# Substitutions in an antibody Fv against twitching motility protein PilT

A histidine in a helix near the end of the target sequence stands out at a site otherwise rich in lysines and aliphatic side chains. The target is twitching motility protein PilT, possibly one domain of it, and the binder is an antibody Fv.

Target sequence: MISIIAGPKGSGKTKKLINMANKDVESSKGNVIFVDDDKRHMYDLRHDLRFISMDEYPLKNADEFFGFLCGILSNDYDINKIYIDGLFKVMQANHDDIPKFIDKLKSISESYNIDFIMTISCTKNELNEDMHQYLI

Starting design: VH: QVQLVQSGAEVKKPGSSVKVSCKASGGTLTDYYIHWVRQAPGQGLEWIGRIYPDSGKTNYNQKFKGRATITADKSTSTAYMELSSLRSEDTAVYYCARVPIFKVSDSDYWGQGTLVTVSS VL: QIQLTQSPSSLSASVGDRVTITCSASSSVLTVYWYQQKPGKAPKAWIYYAFFLESGVPSRFSGSGSGTDYTLTISSLQPEDFATYYCQQRNRFPFTFGGGTKVEIK

Predicted structure:
Amino acid sequence: MISIIAGPKGSGKTKKLINMANKDVESSKGNVIFVDDDKRHMYDLRHDLRFISMDEYPLKNADEFFGFLCGILSNDYDINKIYIDGLFKVMQANHDDIPKFIDKLKSISESYNIDFIMTISCTKNELNEDMHQYLI
Amino acid sequence: QVQLVQSGAEVKKPGSSVKVSCKASGGTLTDYYIHWVRQAPGQGLEWIGRIYPDSGKTNYNQKFKGRATITADKSTSTAYMELSSLRSEDTAVYYCARVPIFKVSDSDYWGQGTLVTVSS
Amino acid sequence: QIQLTQSPSSLSASVGDRVTITCSASSSVLTVYWYQQKPGKAPKAWIYYAFFLESGVPSRFSGSGSGTDYTLTISSLQPEDFATYYCQQRNRFPFTFGGGTKVEIK
């Protein structure tokens, strides 16, 4: 399942995502991954979450980030949820790349039964209406 | 603060149609979904469908597809739900709700409801 | 379509009691929304993303759960809390509500 929390910078999206992730890991039967662009929020997360900081990986575009996610999934069959904070930053892409990237994630989500929960910083005009189906 | 004001109660005969209005006062429909939900007497809530007034795109509960028509007029900040081929089981209170696309920074608001009674 | 089963359908409790309401989905959902409805009134948004209180909702309310099983808890029931509570999913069309839980004060 794909879900997106969207809003402008400073609207509280990251705080909501961290709270969701911390509560999920308490009840999850599988591994929960939290992906961020750097380590700023690492200490706000429960230690039983697997935290990934993308500043440690010299990725250049959305296709490389997608490949990175596929690599994580092929090495851990117990992953059931992946939280991605700041999708534009971690994939180093613009608004036009989001629909195609989400379509790729949807394929993986269905094949591996994995939930993806992501934050996107944008204005309402910047968000493609095709993404409305994923907004929570 | 926004207020959703719905049209008044209606009494209809079986086989007729009803059109309920929902006007945003002190706010806008732009960048919001307008949902329609009904509640039969003594019963729970049932989602009918929604519209995005900016584009006119709709989504319907398949149960009502072919009978329900949801529209909006951005110039008057008003949404409408029309239900055709009315039957006695369509007797309910009909609510509109304004739902933001960015839930994290905004809130849902509901109209006061419109009682539609279908009787012979 | 995803069915939401609320339990109990009704309950009676005393002021000060801890009340727990459950919402079970027929298949996994990412989150649920909770609504409070008083007789003759429209529903009010109460809890969003399963955990977060809407503005003005008292801190005695809390939400929990994931996947198929969600709860709403009132830590110390007050007279103004008597109402019917509904859960909703918005992950798959048609959007569906639970059957409601009516909370009555003894």

All structures and binding effects here are computed, so experiments might show something different. Binder residues are marked HC for the heavy chain or LC for the light chain, and numbered sequentially along each chain rather than by an antibody scheme. Each round tests one substitution against the incumbent, the best design so far.

## Round 1: HC D to G at position 31

The variant with D to G at HC position 31 shows poorer predicted binding. In the incumbent, this CDR-H1 aspartate rests against target K124. Glycine removes the side chain and frees the backbone, but the variant has no reliable pose to show whether either change is responsible.

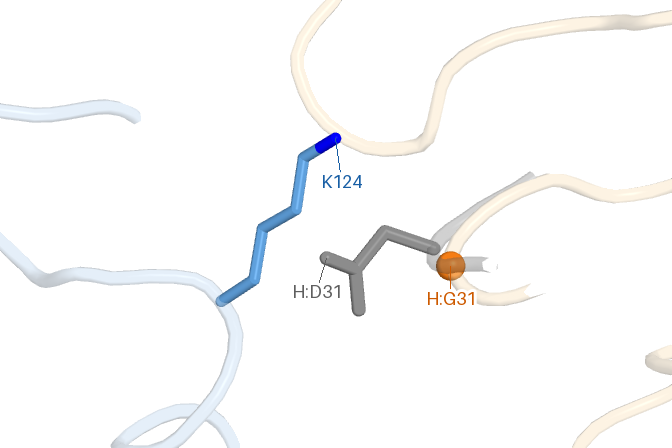
HC D to G at position 31 beside target K124, with the old side chain in gray, the new residue in orange and target residues in blue. The close-ups each come from a single predicted structure, whose polar contacts are dashed; a bond that most other predictions lack is treated as absent in the text.

## Round 2: HC F to T at position 102

When F to T is introduced at HC position 102, the modelled complex is weaker. This CDR-H3 phenylalanine sits among target A6, G7, P8, C122, T123, K124 and L127, bridging two stretches far apart in sequence. The variant cannot be placed confidently, but threonine is plausibly too short and polar to replace the ring.

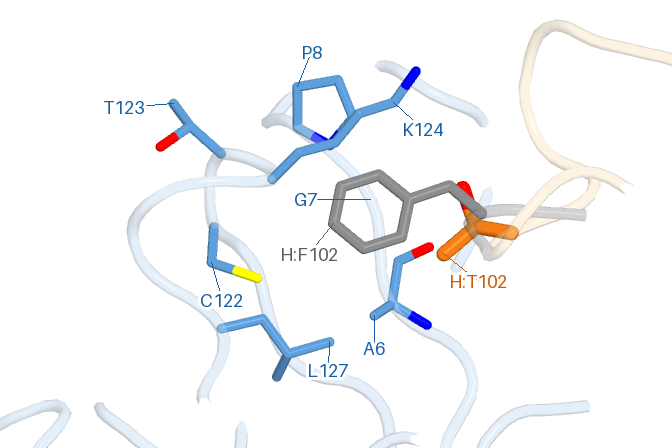
HC F to T at position 102, laid onto the incumbent's pose, with target A6, G7, P8, C122, T123, K124 and L127.

## Round 3: HC Y to A at position 33

Under Y to A at HC position 33, predicted affinity moves downward. The CDR-H1 tyrosine lies against target H132 and hydrogen-bonds to it. Alanine has neither ring nor hydroxyl, so both interactions are presumably lost, although the variant's pose is uncertain.

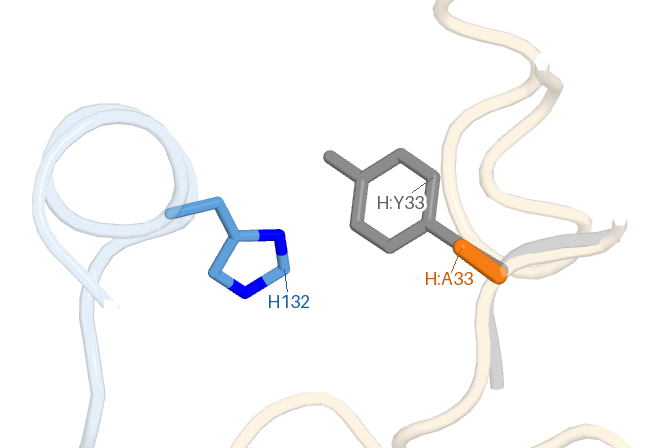
HC Y to A at position 33, overlaid on the incumbent's pose beside target H132.

## Round 4: HC F to Y at position 102

F to Y at HC position 102 is expected to leave the Fv less able to bind. Tyrosine keeps the ring that fits between target A6 to P8 and C122 to L127, adding only a hydroxyl. No dependable pose emerges, but the pocket may lack the room or the hydrogen-bond partner for that group.

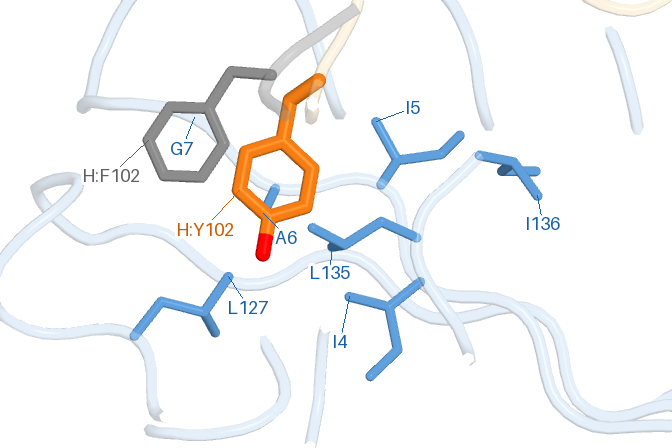
HC F to Y at position 102, laid onto the incumbent's pose among target I4, I5, A6, G7, L127, L135 and I136.

## Round 5: LC F to Y at position 51

Per the model, F to Y at LC position 51 probably boosts affinity. Either ring at this CDR-L2 position lies against target M20 and K23. Elsewhere, LC Y48 gains a hydrogen bond to target K16 and LC R92 meets target M1, while HC V104 loses touch with target S11.

A more polar side chain may suit this lysine-rich helix, though the unchanged local contacts do not explain the gain. The variant becomes the incumbent.

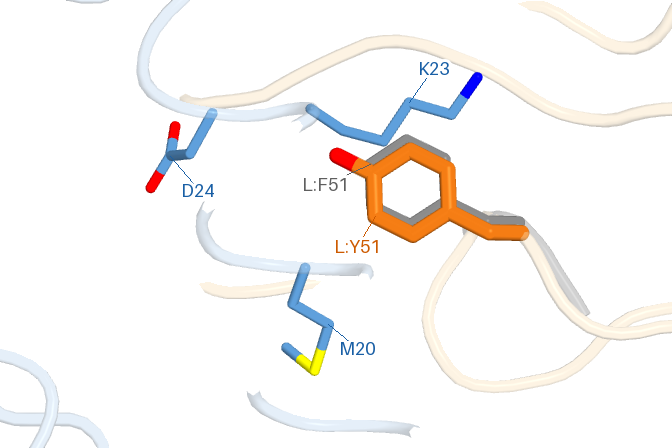
LC F to Y at position 51, with target M20, K23 and D24.

## Round 6: HC F to Y at position 102

With LC Y51 in place, the variant with F to Y at HC position 102 shows far poorer predicted binding. The incumbent's phenylalanine contacts target A6, G7, P8, C122, T123 and K124, and the tyrosine variant again lacks a trustworthy pose. A loss in both backgrounds suggests that the hydroxyl itself fits badly.

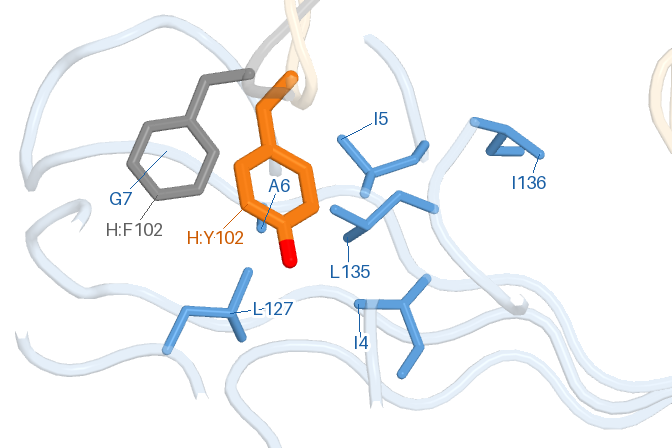
HC F to Y at position 102, superposed on the incumbent's pose with target I4, I5, A6, G7, L127, L135 and I136.

## Round 7: HC R to Y at position 50

When R to Y is introduced at HC position 50, the computed complex is much weaker. This CDR-H2 arginine only grazes target H132 and Q133, and the variant's placement is unresolved, so the contacts do not account for so large a loss. The arginine might support neighbouring binder loops in a way that a rigid ring cannot.

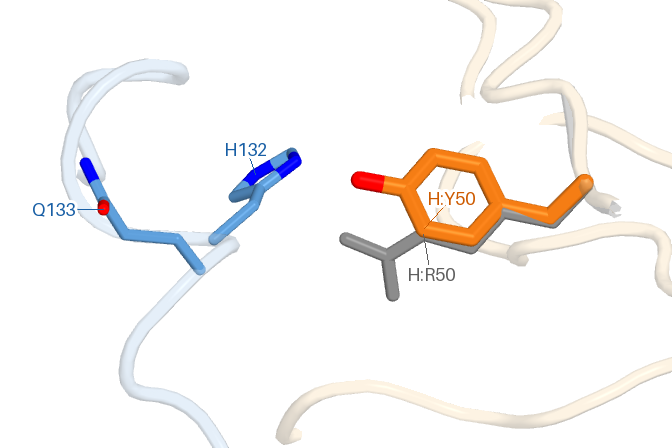
HC R to Y at position 50, laid onto the incumbent's pose near target H132 and Q133.

## Round 8: HC F to V at position 102

Under F to V at HC position 102, predicted affinity drops sharply. Valine is nonpolar, but its short, branched side chain probably cannot span from target A6, G7 and P8 to C122, T123 and K124 as the ring does. Although no reliable pose confirms this, hydrophobic character alone appears insufficient.

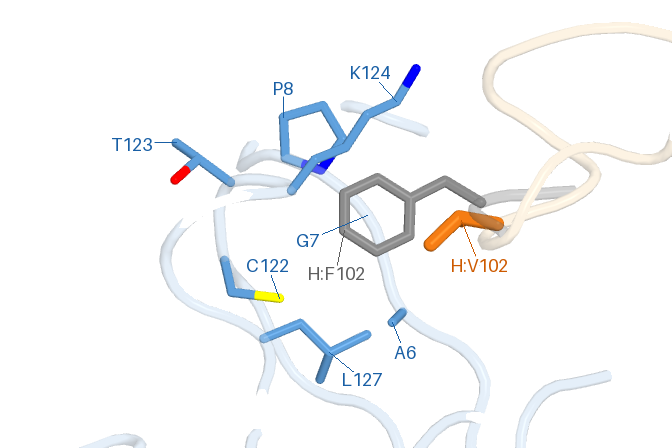
HC F to V at position 102, overlaid on the incumbent's pose with target A6, G7, P8, C122, T123, K124 and L127.

## Round 9: LC N to R at position 91

N to R at LC position 91 is expected to leave the Fv better able to bind. The CDR-L3 asparagine touches target M1 and hydrogen-bonds to target S3. Arginine keeps both interactions and, being longer and positively charged, adds a salt bridge with target D115.

LC L30 gives up contacts with target M1, S3 and D115, but the new charge pair seems to outweigh them. LC R91 joins LC Y51 in the incumbent.

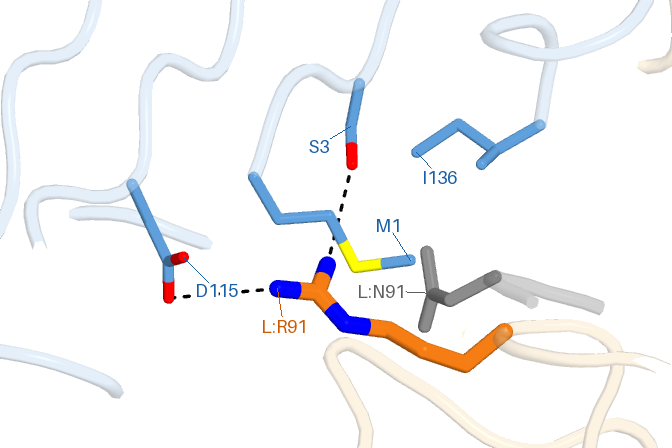
LC N to R at position 91, with target M1, S3, D115 and I136.

## Round 10: HC F to S at position 102

Per the model, F to S at HC position 102 lowers affinity greatly. Small, polar serine would leave the space between target A6 to P8 and C122 to K124 mostly empty. The pose is uncertain, but this reading agrees with the threonine and valine results.

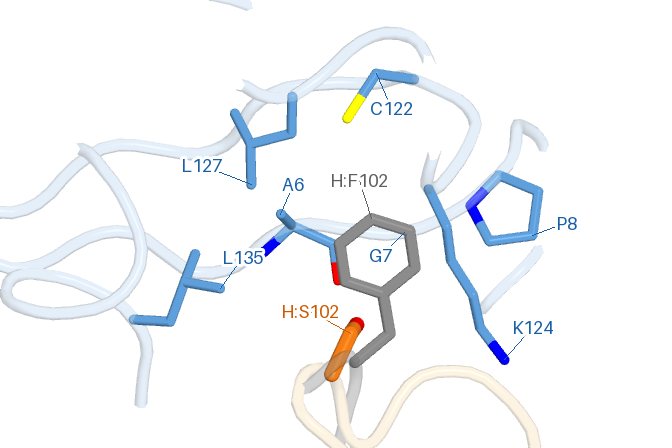
HC F to S at position 102, laid onto the incumbent's pose with target A6, G7, P8, C122, K124, L127 and L135.

## Round 11: LC Y to R at position 49

The variant with Y to R at LC position 49 shows much poorer predicted binding. The CDR-L2 tyrosine nestles against target K16, M20 and I136 and hydrogen-bonds to the I136 backbone. Arginine would remove the ring and bring a positive charge near target K16, both plausible costs, though the variant yields no convincing pose.

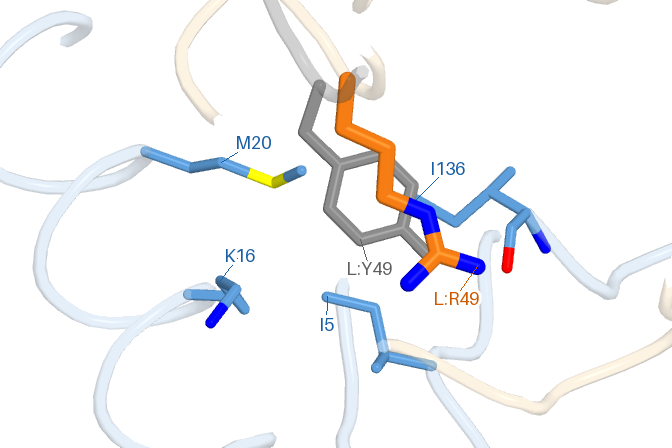
LC Y to R at position 49, superposed on the incumbent's pose with target I5, K16, M20 and I136.

## Round 12: LC Y to P at position 49

When Y to P is introduced at LC position 49, the modelled complex is far weaker. Where tyrosine engages target K16, M20 and I136, proline makes no lasting contact, and the Fv shifts on the target. HC I101 parts from target K124, LC S66 loses its hydrogen bond to target S27, and the salt bridge between LC R91 and target D115 breaks.

Together with the arginine result, this suggests that LC Y49 helps seat the whole binder. Proline may also distort the loop.

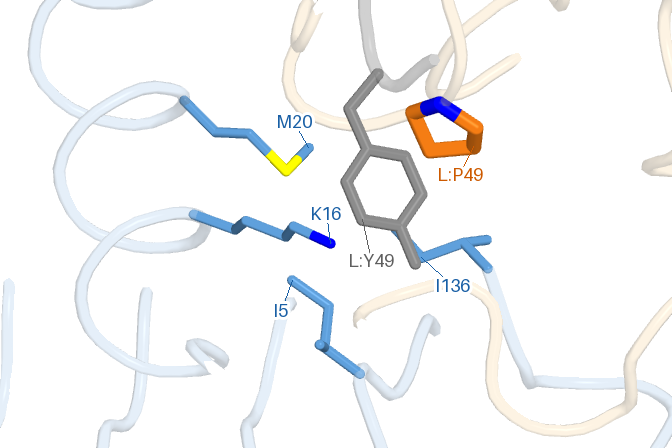
LC Y to P at position 49, with target I5, K16, M20 and I136.

## Round 13: HC S to D at position 105

Under S to D at HC position 105, predicted affinity moves upward. The CDR-H3 serine merely brushes target P8 and S11, whereas aspartate settles against P8. Its negative charge may also suit a region that carries target K13 and K16, although no salt bridge appears. HC D105 is carried forward with LC Y51 and LC R91.

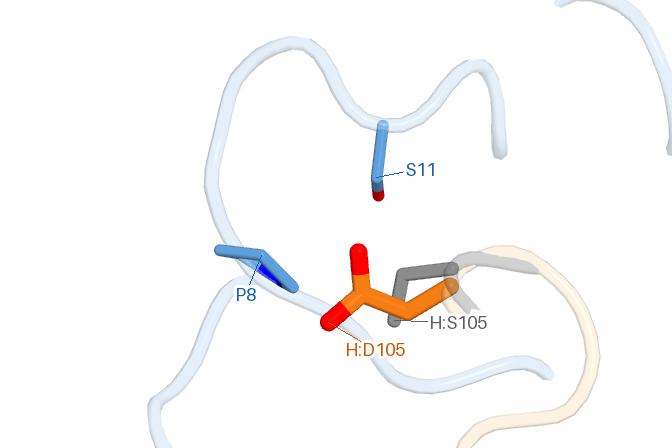
HC S to D at position 105, with target P8 and S11.

## Round 14: LC Y to D at position 51

Y to D at LC position 51 is predicted to leave the Fv better able to bind. Tyrosine leans on target N19 and K23, while aspartate hydrogen-bonds to N19 and forms a salt bridge with K23. The progression from F to Y to D suggests that this helix face rewards polar, complementary chemistry more than aromatic bulk. LC D51 replaces LC Y51 in the incumbent.

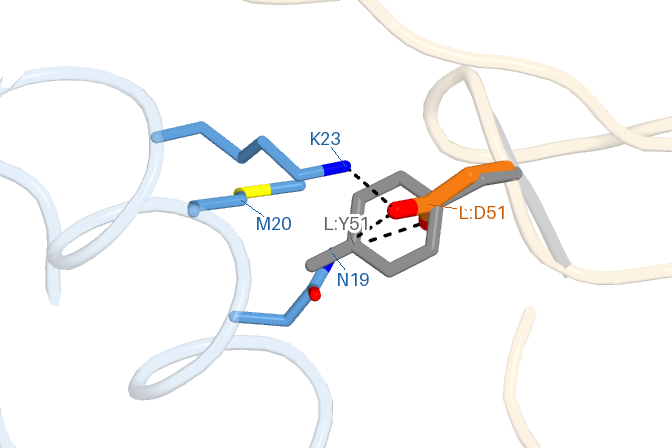
LC Y to D at position 51, with target N19, M20 and K23.

## Round 15: HC D to G at position 31

Per the model, D to G at HC position 31 probably leaves affinity about the same in this background. Aspartate rests against target K124, and glycine instead makes a backbone hydrogen bond to that residue, which may compensate. Since the same substitution is unfavorable in round 1, its effect seems to depend on the rest of the interface. The incumbent keeps HC D31.

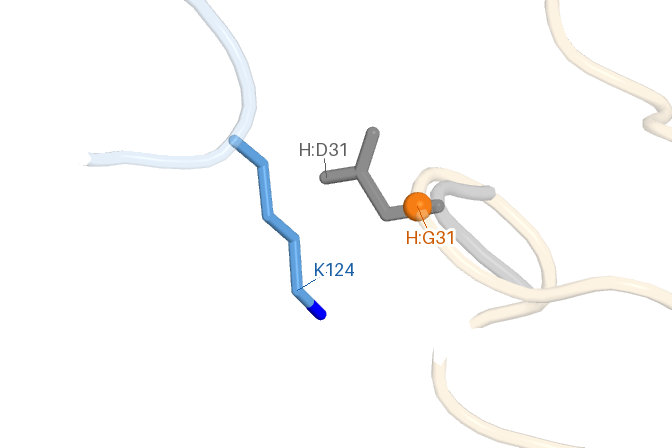
HC D to G at position 31, with target K124.

## The resulting design

The best design overall is the round 14 variant. It differs from the start by S to D at HC position 105, F to D at LC position 51 and N to R at LC position 91. Its predicted binding is far better than that of the start, and its interface is modelled with confidence.

Final design: VH: QVQLVQSGAEVKKPGSSVKVSCKASGGTLTDYYIHWVRQAPGQGLEWIGRIYPDSGKTNYNQKFKGRATITADKSTSTAYMELSSLRSEDTAVYYCARVPIFKVDDSDYWGQGTLVTVSS VL: QIQLTQSPSSLSASVGDRVTITCSASSSVLTVYWYQQKPGKAPKAWIYYADFLESGVPSRFSGSGSGTDYTLTISSLQPEDFATYYCQQRRRFPFTFGGGTKVEIK

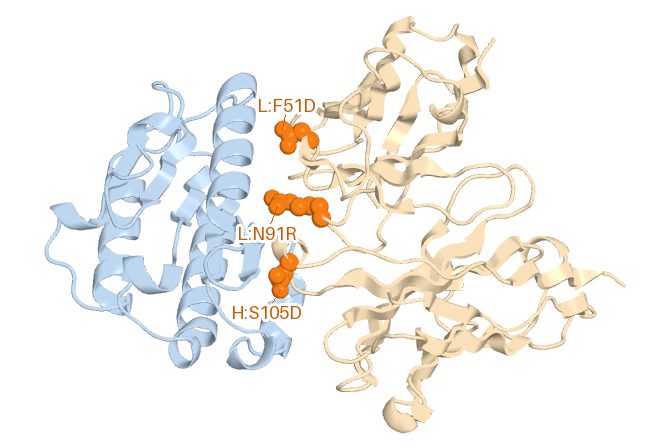
The whole final complex, with the target in pale blue, the binder in pale orange and the side chains that differ from the start as orange spheres.

## What this target wants from a binder

The predictions favor an interface built on aromatic residues. HC F102 fills the pocket around target A6, G7, C122 and L127, and outranks every replacement tried. LC Y49 lies against target I5, K16, M20 and I136 and bonds to the I136 backbone, while HC Y33 offers a ring and a hydrogen bond to target H132.

Around these, the predictions favor charged side chains matched to their surroundings: arginine at LC 91 for target D115, aspartate at LC 51 for target N19 and K23, and aspartate at HC 105 beside target P8. They also favor keeping HC R50, despite its marginal contact.

The computed results argue against smaller side chains or an added hydroxyl at HC 102, arginine or proline at LC 49, alanine at HC 33 and tyrosine at HC 50. Glycine at HC 31 is neutral at best, so aspartate remains the safer choice there.